User: The target is a SLOG family protein from Christensenella intestinihominis.

Target sequence: MKKYTCCFTGPGPERLPFSMTCRSLRRDFLYERILSAIVEKRKHDHCRTFLCGMDQGADLLCAQAVLELKEEFCASIRLACVLTYPGQAEDWPKKAREQYQSILERADRRIVLQDEETNGCLLAQKRFMIKRSSHLIAVSNGIYGGLPAYAVDYARKRGLSITVIEPALPSGHIL

Starting nanobody, numbered sequentially: QVQLQESGGGLVQAGGSLRLSCAASGNIFRLMIMGWYRQAPGKEREFVAAIFPNGDTLYADSVKGRFTISRDNAKNTVYLQMNSLKPEDTAVYYCASFVGRYWGQGTQVTVSS

Here is the predicted structure of the unmutated complex.
């Protein structure tokens, strides 16, 4: 049901303050905030289904977090991967393709929107997920234009509950 | 760097209670998901409980209703209240960050029948 469905959006690896291929304090900290956001949606908004576009970068962390909570911590949640076309990851670096395939093998559902790449396929993917969700978890620093800004704006106009997670650590390592 | 130190382990009879504490150092404790894990001899380490920055909790099915995790951000401390203890709860209990970047050294809990 749309009411209990949350989707993700986030930047590609070039906009993250850490490498996707090496474990780091910065990556671990973002990952923990993603885990926390998912649990909050599960516990307080009763979300059971999480939709992920599986793009390089933050999407892969979000999908992995859903799987870890499902598999290791007995959270009653599911991952549905919404792919643009079958070759979505074909041209990615080897490690990214391996992470993508590992996640797909463990996902509960796989939805492929079209047969081949087109100029609008990423936009169509974002709209598809947002239209079927009542919740959005967005990894964003608030500055990016383009698809990340579009997805948040589209979700807001459609009345989704939006949680924003900034990928950088807060200044001074807080509190 | 975060350093974690457990305390409160010991020997207890079945049906008894123990309270474990985990003192954390560092300025990011309030942002961290904290957890308890345990490892019995000859078994893999297993998840026991986690507490999130906003106070939400998760528990392994084997301990639900008997164990309670809590945190005190002013003291940088995580607790595990263990009630109605059973011999199968015997293990070394570890305090850790949820993603496993920081681990304590462990405290032994032994539940005799």
């Amino acid at each position: 049901m749309k009411k209990y469905t949350c989707c993700f959006t986030g930047p590609g690896p070039e906009r993250l303050p850490f490498s996707m291929t090496c474990r780091s304090l910065r990556r671990d900290f973002l990952y923990e905030r993603i885990l926390s956001a998912i649990v909050e949606k599960r516990k307080h908004d009763h979300c059971r289904t999480f939709l992920c576009g599986m793009d390089q970068g933050a999407d892969l962390l979000c999908a992995q977090a859903v799987l870890e909570l499902k598999e290791e911590f007995c959270a009653s949640i599911r991952l549905a991967c919404v792919l643009t076309y079958p070759g979505q990851a074909e041209d990615w670096p080897k490690k990214a393709r391996e992470q993508y395939q590992s996640i797909l093998e463990r996902a509960d559902r796989r939805i492929v929107l079209q047969d081949e790449e087109t100029n609008g396929c990423l936009l169509a993917q974002k709209r598809f997920m947002i239209k079927r969700s009542s919740h959005l978890i967005a990894v964003s620093n608030g500055i990016y234009g383009g698809l990340p800004a579009y997805a948040v704006d589209y979700a807001r106009k459609r009345g989704l509950s939006i949680t924003v997670i900034e990928p950088a650590l807060p200044s001074g390592h807080i509190l | 760097q975060v350093q974690l130190q457990e305390s409160g382990g010991g020997l207890v009879q079945a049906g008894g209670s123990l309270r474990l504490s985990c003192a954390a150092s560092g300025n990011i404790f309030r942002l961290m998901i904290m957890g308890w894990y345990r490892q019995a001899p000859g078994k893999e380490r297993e998840f026991v409980a986690a507490i999130f920055p906003n106070g939400d909790t998760l528990y392994a099915d084997s301990v639900k209703g008997r164990f309670t995790i809590s945190r005190d951000n002013a003291k940088n401390t995580v607790y595990l209240q263990m009630n109605s203890l059973k011999p199968e709860d015997t293990a070394v209990y570890y305090c850790a960050s949820f993603v496993g970047r920081y681990w304590g050294q462990g405290t032994q809990v032994t539940v005799s029948s």

Expert: Every structure and outcome here comes from computational prediction, not measurement.

User: In the first trial, what does Thr57Gln + Arg101Gln do to the binder's affinity?

Expert: It is predicted to lower it, so the starting design stays. Binder position 57 keeps its backbone hydrogen bond to target Lys43. Gln101 hydrogen-bonds to target Arg23 but gives up arginine's salt bridge to target Asp28, a plausible cost.

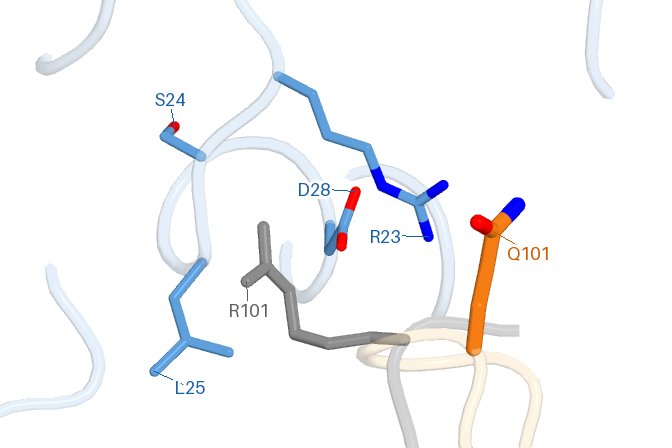
Arg101Gln near target Arg23 and Asp28, with the old side chain gray, the new one orange and target residues blue. These views use one predicted model apiece and draw its polar contacts as dashes; the text goes by what most predictions agree on, which may be fewer bonds.

User: How does Ile33Met + Phe52Ile compare with the starting design?

Expert: It outperforms it in predicted affinity and becomes the best design so far. In CDR1, flexible Met33 keeps the backbone bond to target Glu32 and shifts its packing from Glu32 and Leu35 to Phe73. In CDR2, the smaller Ile52 leaves target Leu35 but retains Ser36 and Val39. Either swap could be responsible.

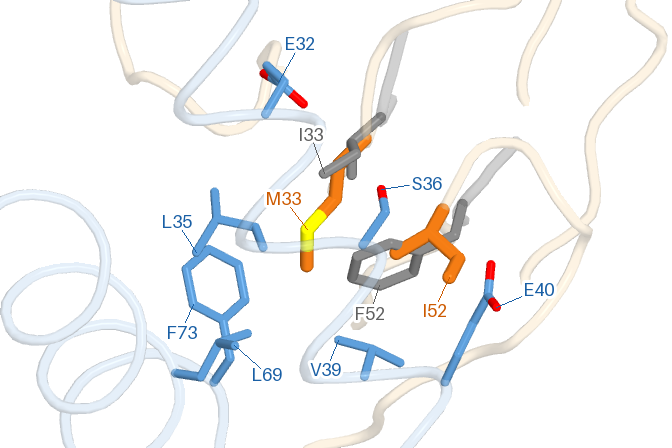
Ile33Met + Phe52Ile with target Leu35, Ser36, Val39 and Phe73.

User: What is the expected effect of Leu58Tyr on binding?

Expert: It is expected to diminish it greatly. The binder's Leu58, in CDR2, rests against target Ala75, whereas tyrosine yields no reliable complex. The ring may be too bulky.

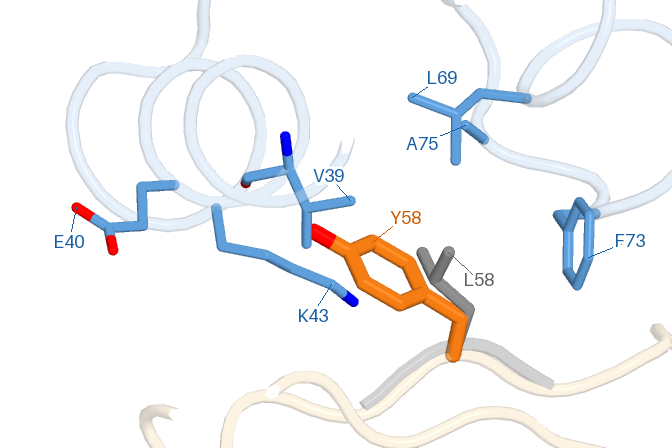
Leu58Tyr, laid onto the earlier pose, near target Val39 and Ala75.

User: What does Leu58Val + Val99Ile do to affinity?

Expert: Predicted affinity drops sharply, and the binder's placement becomes uncertain. Valine shortens the side chain facing target Ala75, while isoleucine enlarges a CDR3 residue lying against target Asp28, Tyr31 and Glu32. This trial cannot separate the two.

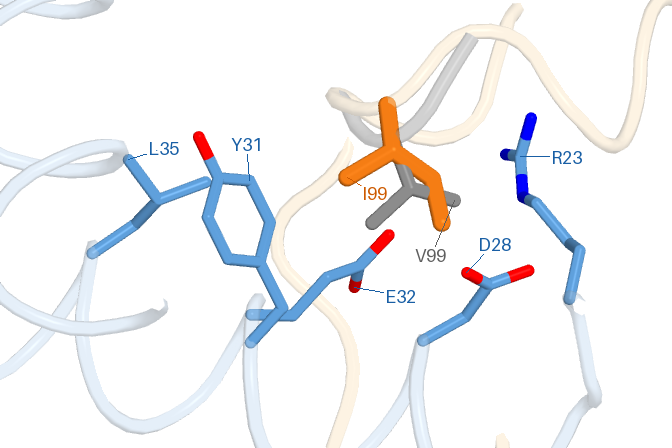
Val99Ile beside target Asp28, Tyr31 and Glu32.

User: How does Met33Tyr compare with the best design so far?

Expert: It falls far short in predicted affinity, with no dependable pose. A rigid ring probably cannot fit where methionine bends against target Phe73.

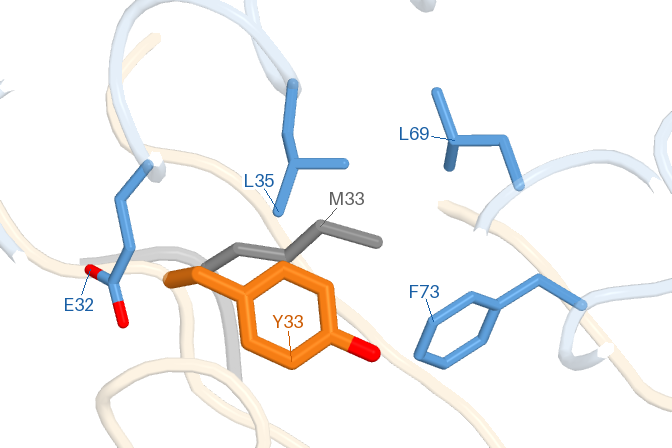
Met33Tyr near target Glu32 and Phe73.

User: What should Asn27Asp + Arg101Gly do to binding?

Expert: It is expected to weaken it severely, leaving no credible complex. The binder's Asn27 has a backbone bond to target His173, and aspartate adds negative charge there. Glycine removes the side chain that touches target Leu25 and pairs with Asp28.

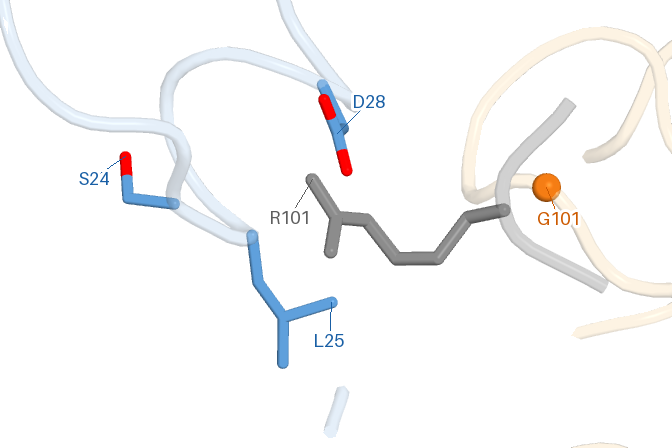
Arg101Gly near target Leu25 and Asp28.

User: What does Arg30Val + Arg101Glu do to affinity?

Expert: It lowers it in the prediction. Binder position 30 only grazes target His173 either way. Glu101 trades target Leu25 and the Asp28 salt bridge for a bridge to Arg23. Neither that nor new contacts elsewhere, including a backbone bond from binder Gly100 to target Asp28, appears to compensate.

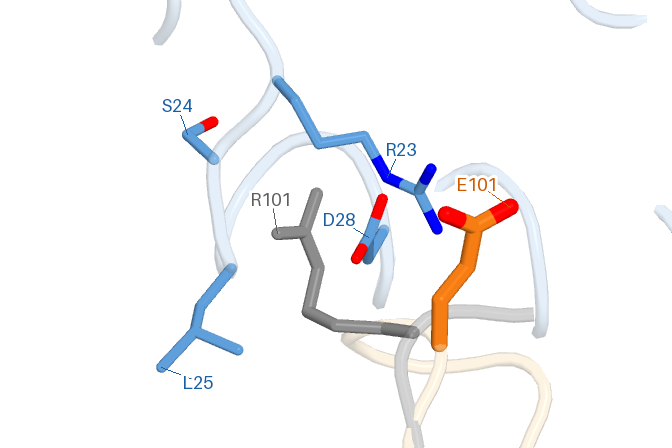
Arg101Glu with target Arg23 and Asp28.

User: How does Asn27Gln + Arg30Lys compare?

Expert: Its predicted affinity is a close match, so the best design so far stays. Both CDR1 positions lose touch with target His173, while binder Met33 gains target Leu35. The His173 contacts seem dispensable.

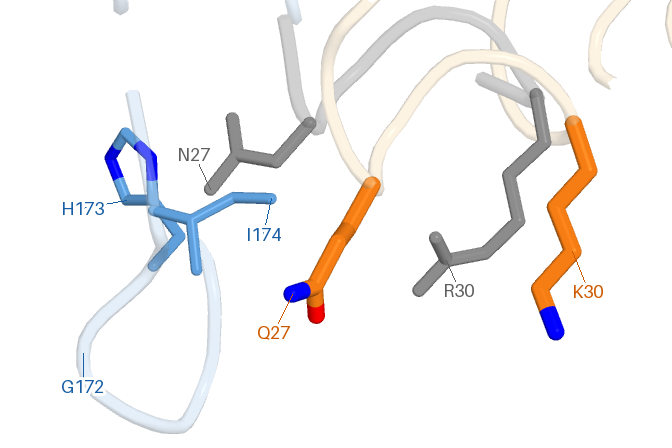
Asn27Gln + Arg30Lys near target His173.

User: What is the expected effect of Ile52Leu + Tyr102Asp?

Expert: Binding is expected to diminish greatly, and no pose is trustworthy. Leucine changes the branching against target Ser36 and Val39, and aspartate puts a charge where the binder's tyrosine brushes target Leu25. Either could be the cause.

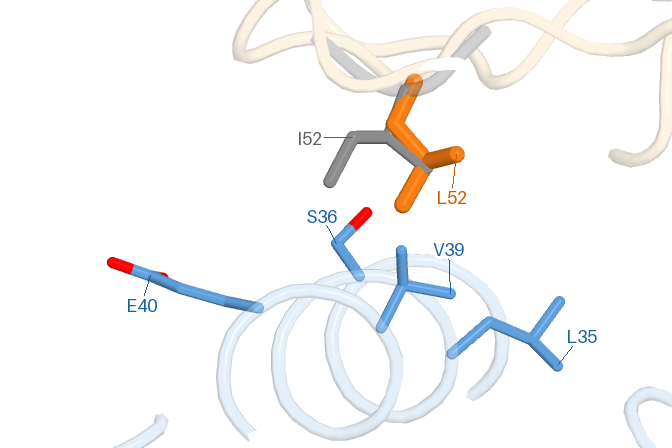
Ile52Leu beside target Ser36 and Val39.

User: What does Pro53Leu + Tyr102Leu do to affinity?

Expert: Predicted affinity falls steeply. Faint contacts from binder Pro53 to target Ser36 and binder Tyr102 to target Leu25 vanish, and binder Arg101 loses target Leu25 and Asp28. The replaced residues may help shape their loops.

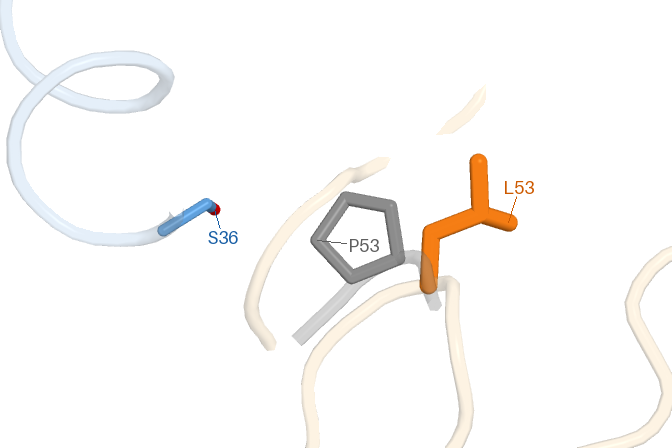
Pro53Leu near target Ser36.

User: How does Leu58Met compare with the best design so far?

Expert: It falls short in predicted affinity. Methionine exchanges target Ala75 for Val39, Leu69 and Phe73. The extra contacts do not explain the loss, though leucine's branched shape may fit better.

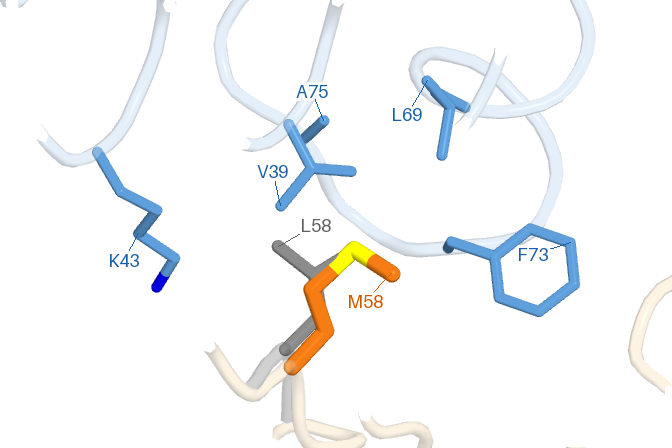
Leu58Met among target Val39, Leu69, Phe73 and Ala75.

User: What should Val99Leu + Arg101Ser do to binding?

Expert: It is expected to weaken it greatly. Leu99 keeps target Asp28 and Glu32 but loses Tyr31. The short Ser101 gives up target Leu25 and the Asp28 salt bridge, and merely skims Arg23. Both losses may contribute.

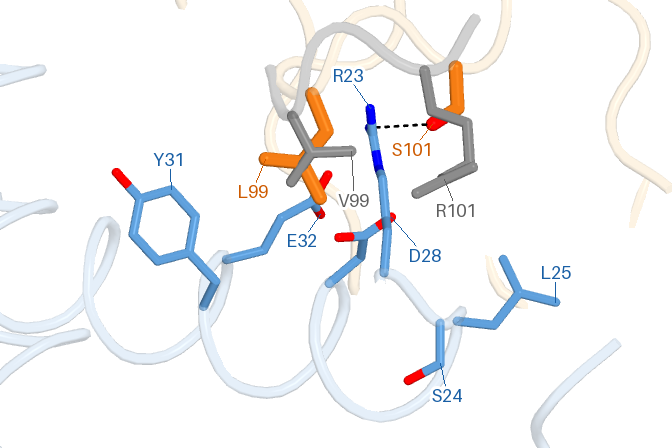
Val99Leu + Arg101Ser near target Arg23, Asp28, Tyr31 and Glu32.

User: What does Asn54Gln + Phe98Glu do to affinity?

Expert: It lowers predicted affinity drastically, leaving the pose unresolved. Glutamine lengthens a CDR2 side chain that hydrogen-bonds to target Glu40. The binder's Phe98, in CDR3, sits among target Tyr31, Glu32, Leu35, Glu68 and Phe73, an oily and acidic setting that probably disfavors glutamate.

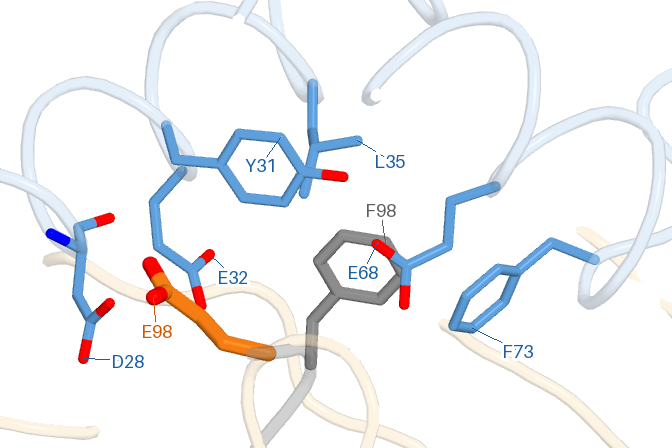
Phe98Glu, laid onto the earlier pose, near target Glu32, Leu35, Glu68 and Phe73.

User: How does Asn54Asp + Phe98Leu compare?

Expert: It trails the best design so far in predicted affinity. Asp54 replaces the hydrogen bond to target Glu40 with a likely repulsion between negative charges. Leu98 retains only target Phe73.

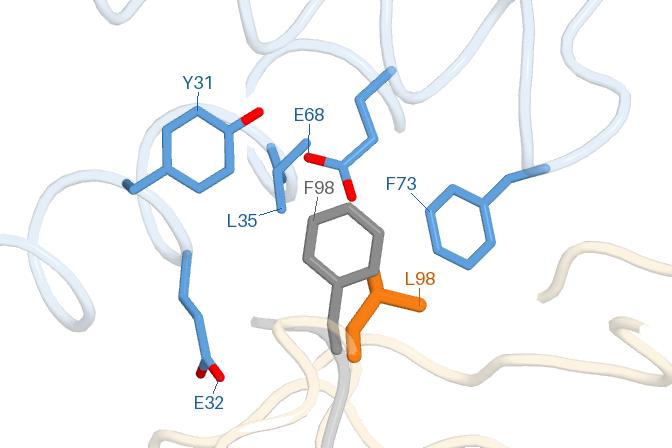
Phe98Leu near target Leu35 and Phe73.

User: What is the expected effect of Leu58Asn?

Expert: Binding is expected to diminish greatly, with no reliable placement. Asparagine is near leucine in size but polar, which probably suits the surface around target Ala75 poorly.

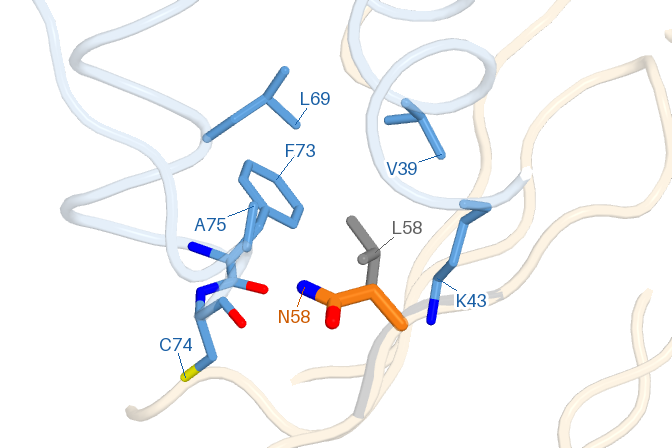
Leu58Asn, laid onto the earlier pose, near target Val39 and Ala75.

User: What does Ile28Leu + Phe98Val do to affinity?

Expert: It is predicted to raise it, giving a new best design so far. The binder's Leu28 moves from target His173 to Phe29, a more hydrophobic partner, and binder Met33 gains target Leu35. Yet Val98 keeps only target Phe73, and binder Arg101 loses target Leu25 and Asp28. The contacts only partly explain the gain, and neither swap is tested alone.

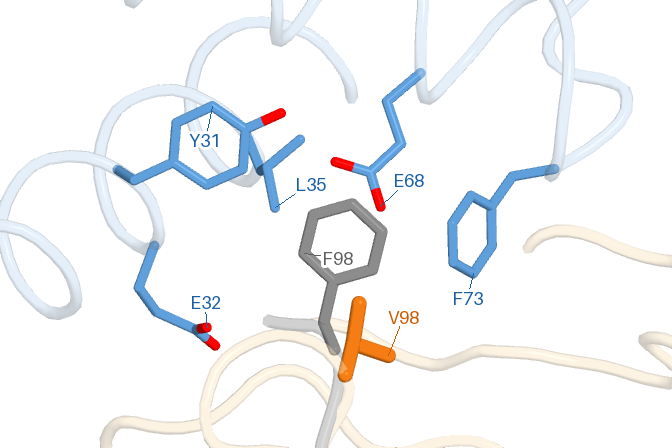
Phe98Val near target Leu35 and Phe73.

User: How does Gly100Pro compare with that design?

Expert: It outperforms it in predicted affinity and is carried forward. Binder positions 99 and 100 lose their backbone bonds to target Arg23, but Pro100 settles against target Asp28 and binder Pro53 meets target Glu32. Proline may also stiffen CDR3 in a useful shape.

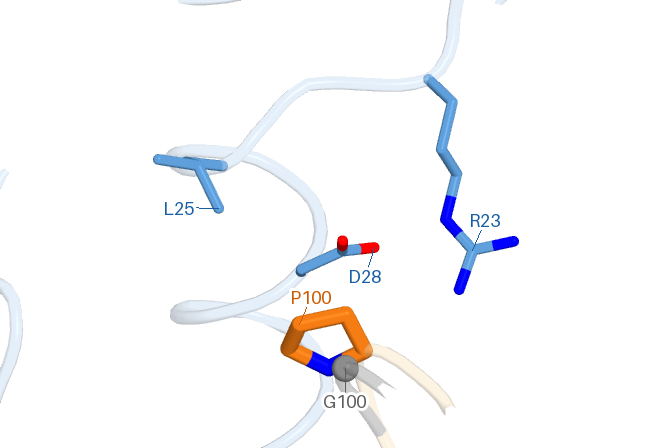
Gly100Pro with target Arg23 and Asp28.

User: What should Val99Ile do to binding?

Expert: It is expected to have no meaningful effect, so valine stays. Both residues lie against target Asp28, Tyr31 and Glu32. This suggests Leu58Val drove the earlier paired loss, although the surrounding design has since changed.

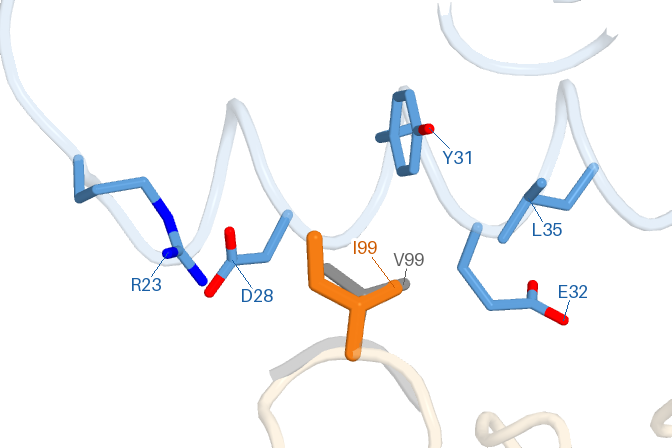
Val99Ile against target Asp28, Tyr31 and Glu32.

User: Which design is best overall, and what does this target want?

Expert: The best carries Ile28Leu + Ile33Met + Phe52Ile + Phe98Val + Gly100Pro. It is predicted to bind far better than the start, with a confidently modelled interface.

Final sequence: QVQLQESGGGLVQAGGSLRLSCAASGNLFRLMMMGWYRQAPGKEREFVAAIIPNGDTLYADSVKGRFTISRDNAKNTVYLQMNSLKPEDTAVYYCASVVPRYWGQGTQVTVSS

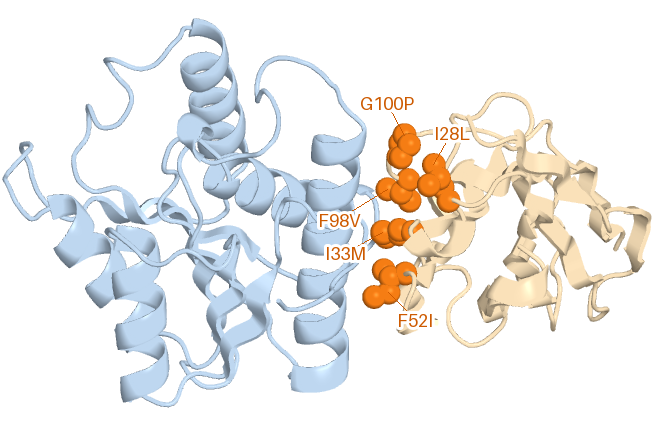
The final complex, with the target pale blue, the binder pale orange and changed side chains as orange spheres.

The predictions favor well-fitted, mostly medium-sized nonpolar side chains. The binder's Met33, Phe47, Ala50 and Val98 surround target Phe73, and its Leu28 and Leu31 cover target Phe29. Binder Ile52 meets target Ser36 and Val39, while Leu58, which beats every replacement tried, meets Val39 and Ala75. Valine or isoleucine at binder position 99 and proline at 100 suit the helix around target Asp28.

On the polar side, the favored design hydrogen-bonds through Asn54 to target Glu40, Asp56 to target His44 and the Thr57 backbone to target Lys43.

The predictions disfavor tyrosine at binder position 33 and replacing Leu58. From paired swaps only, they also caution against acidic residues at 54 or 98 and against changing Pro53, Arg101 or Tyr102, even though Arg101's salt bridge is absent from the final model.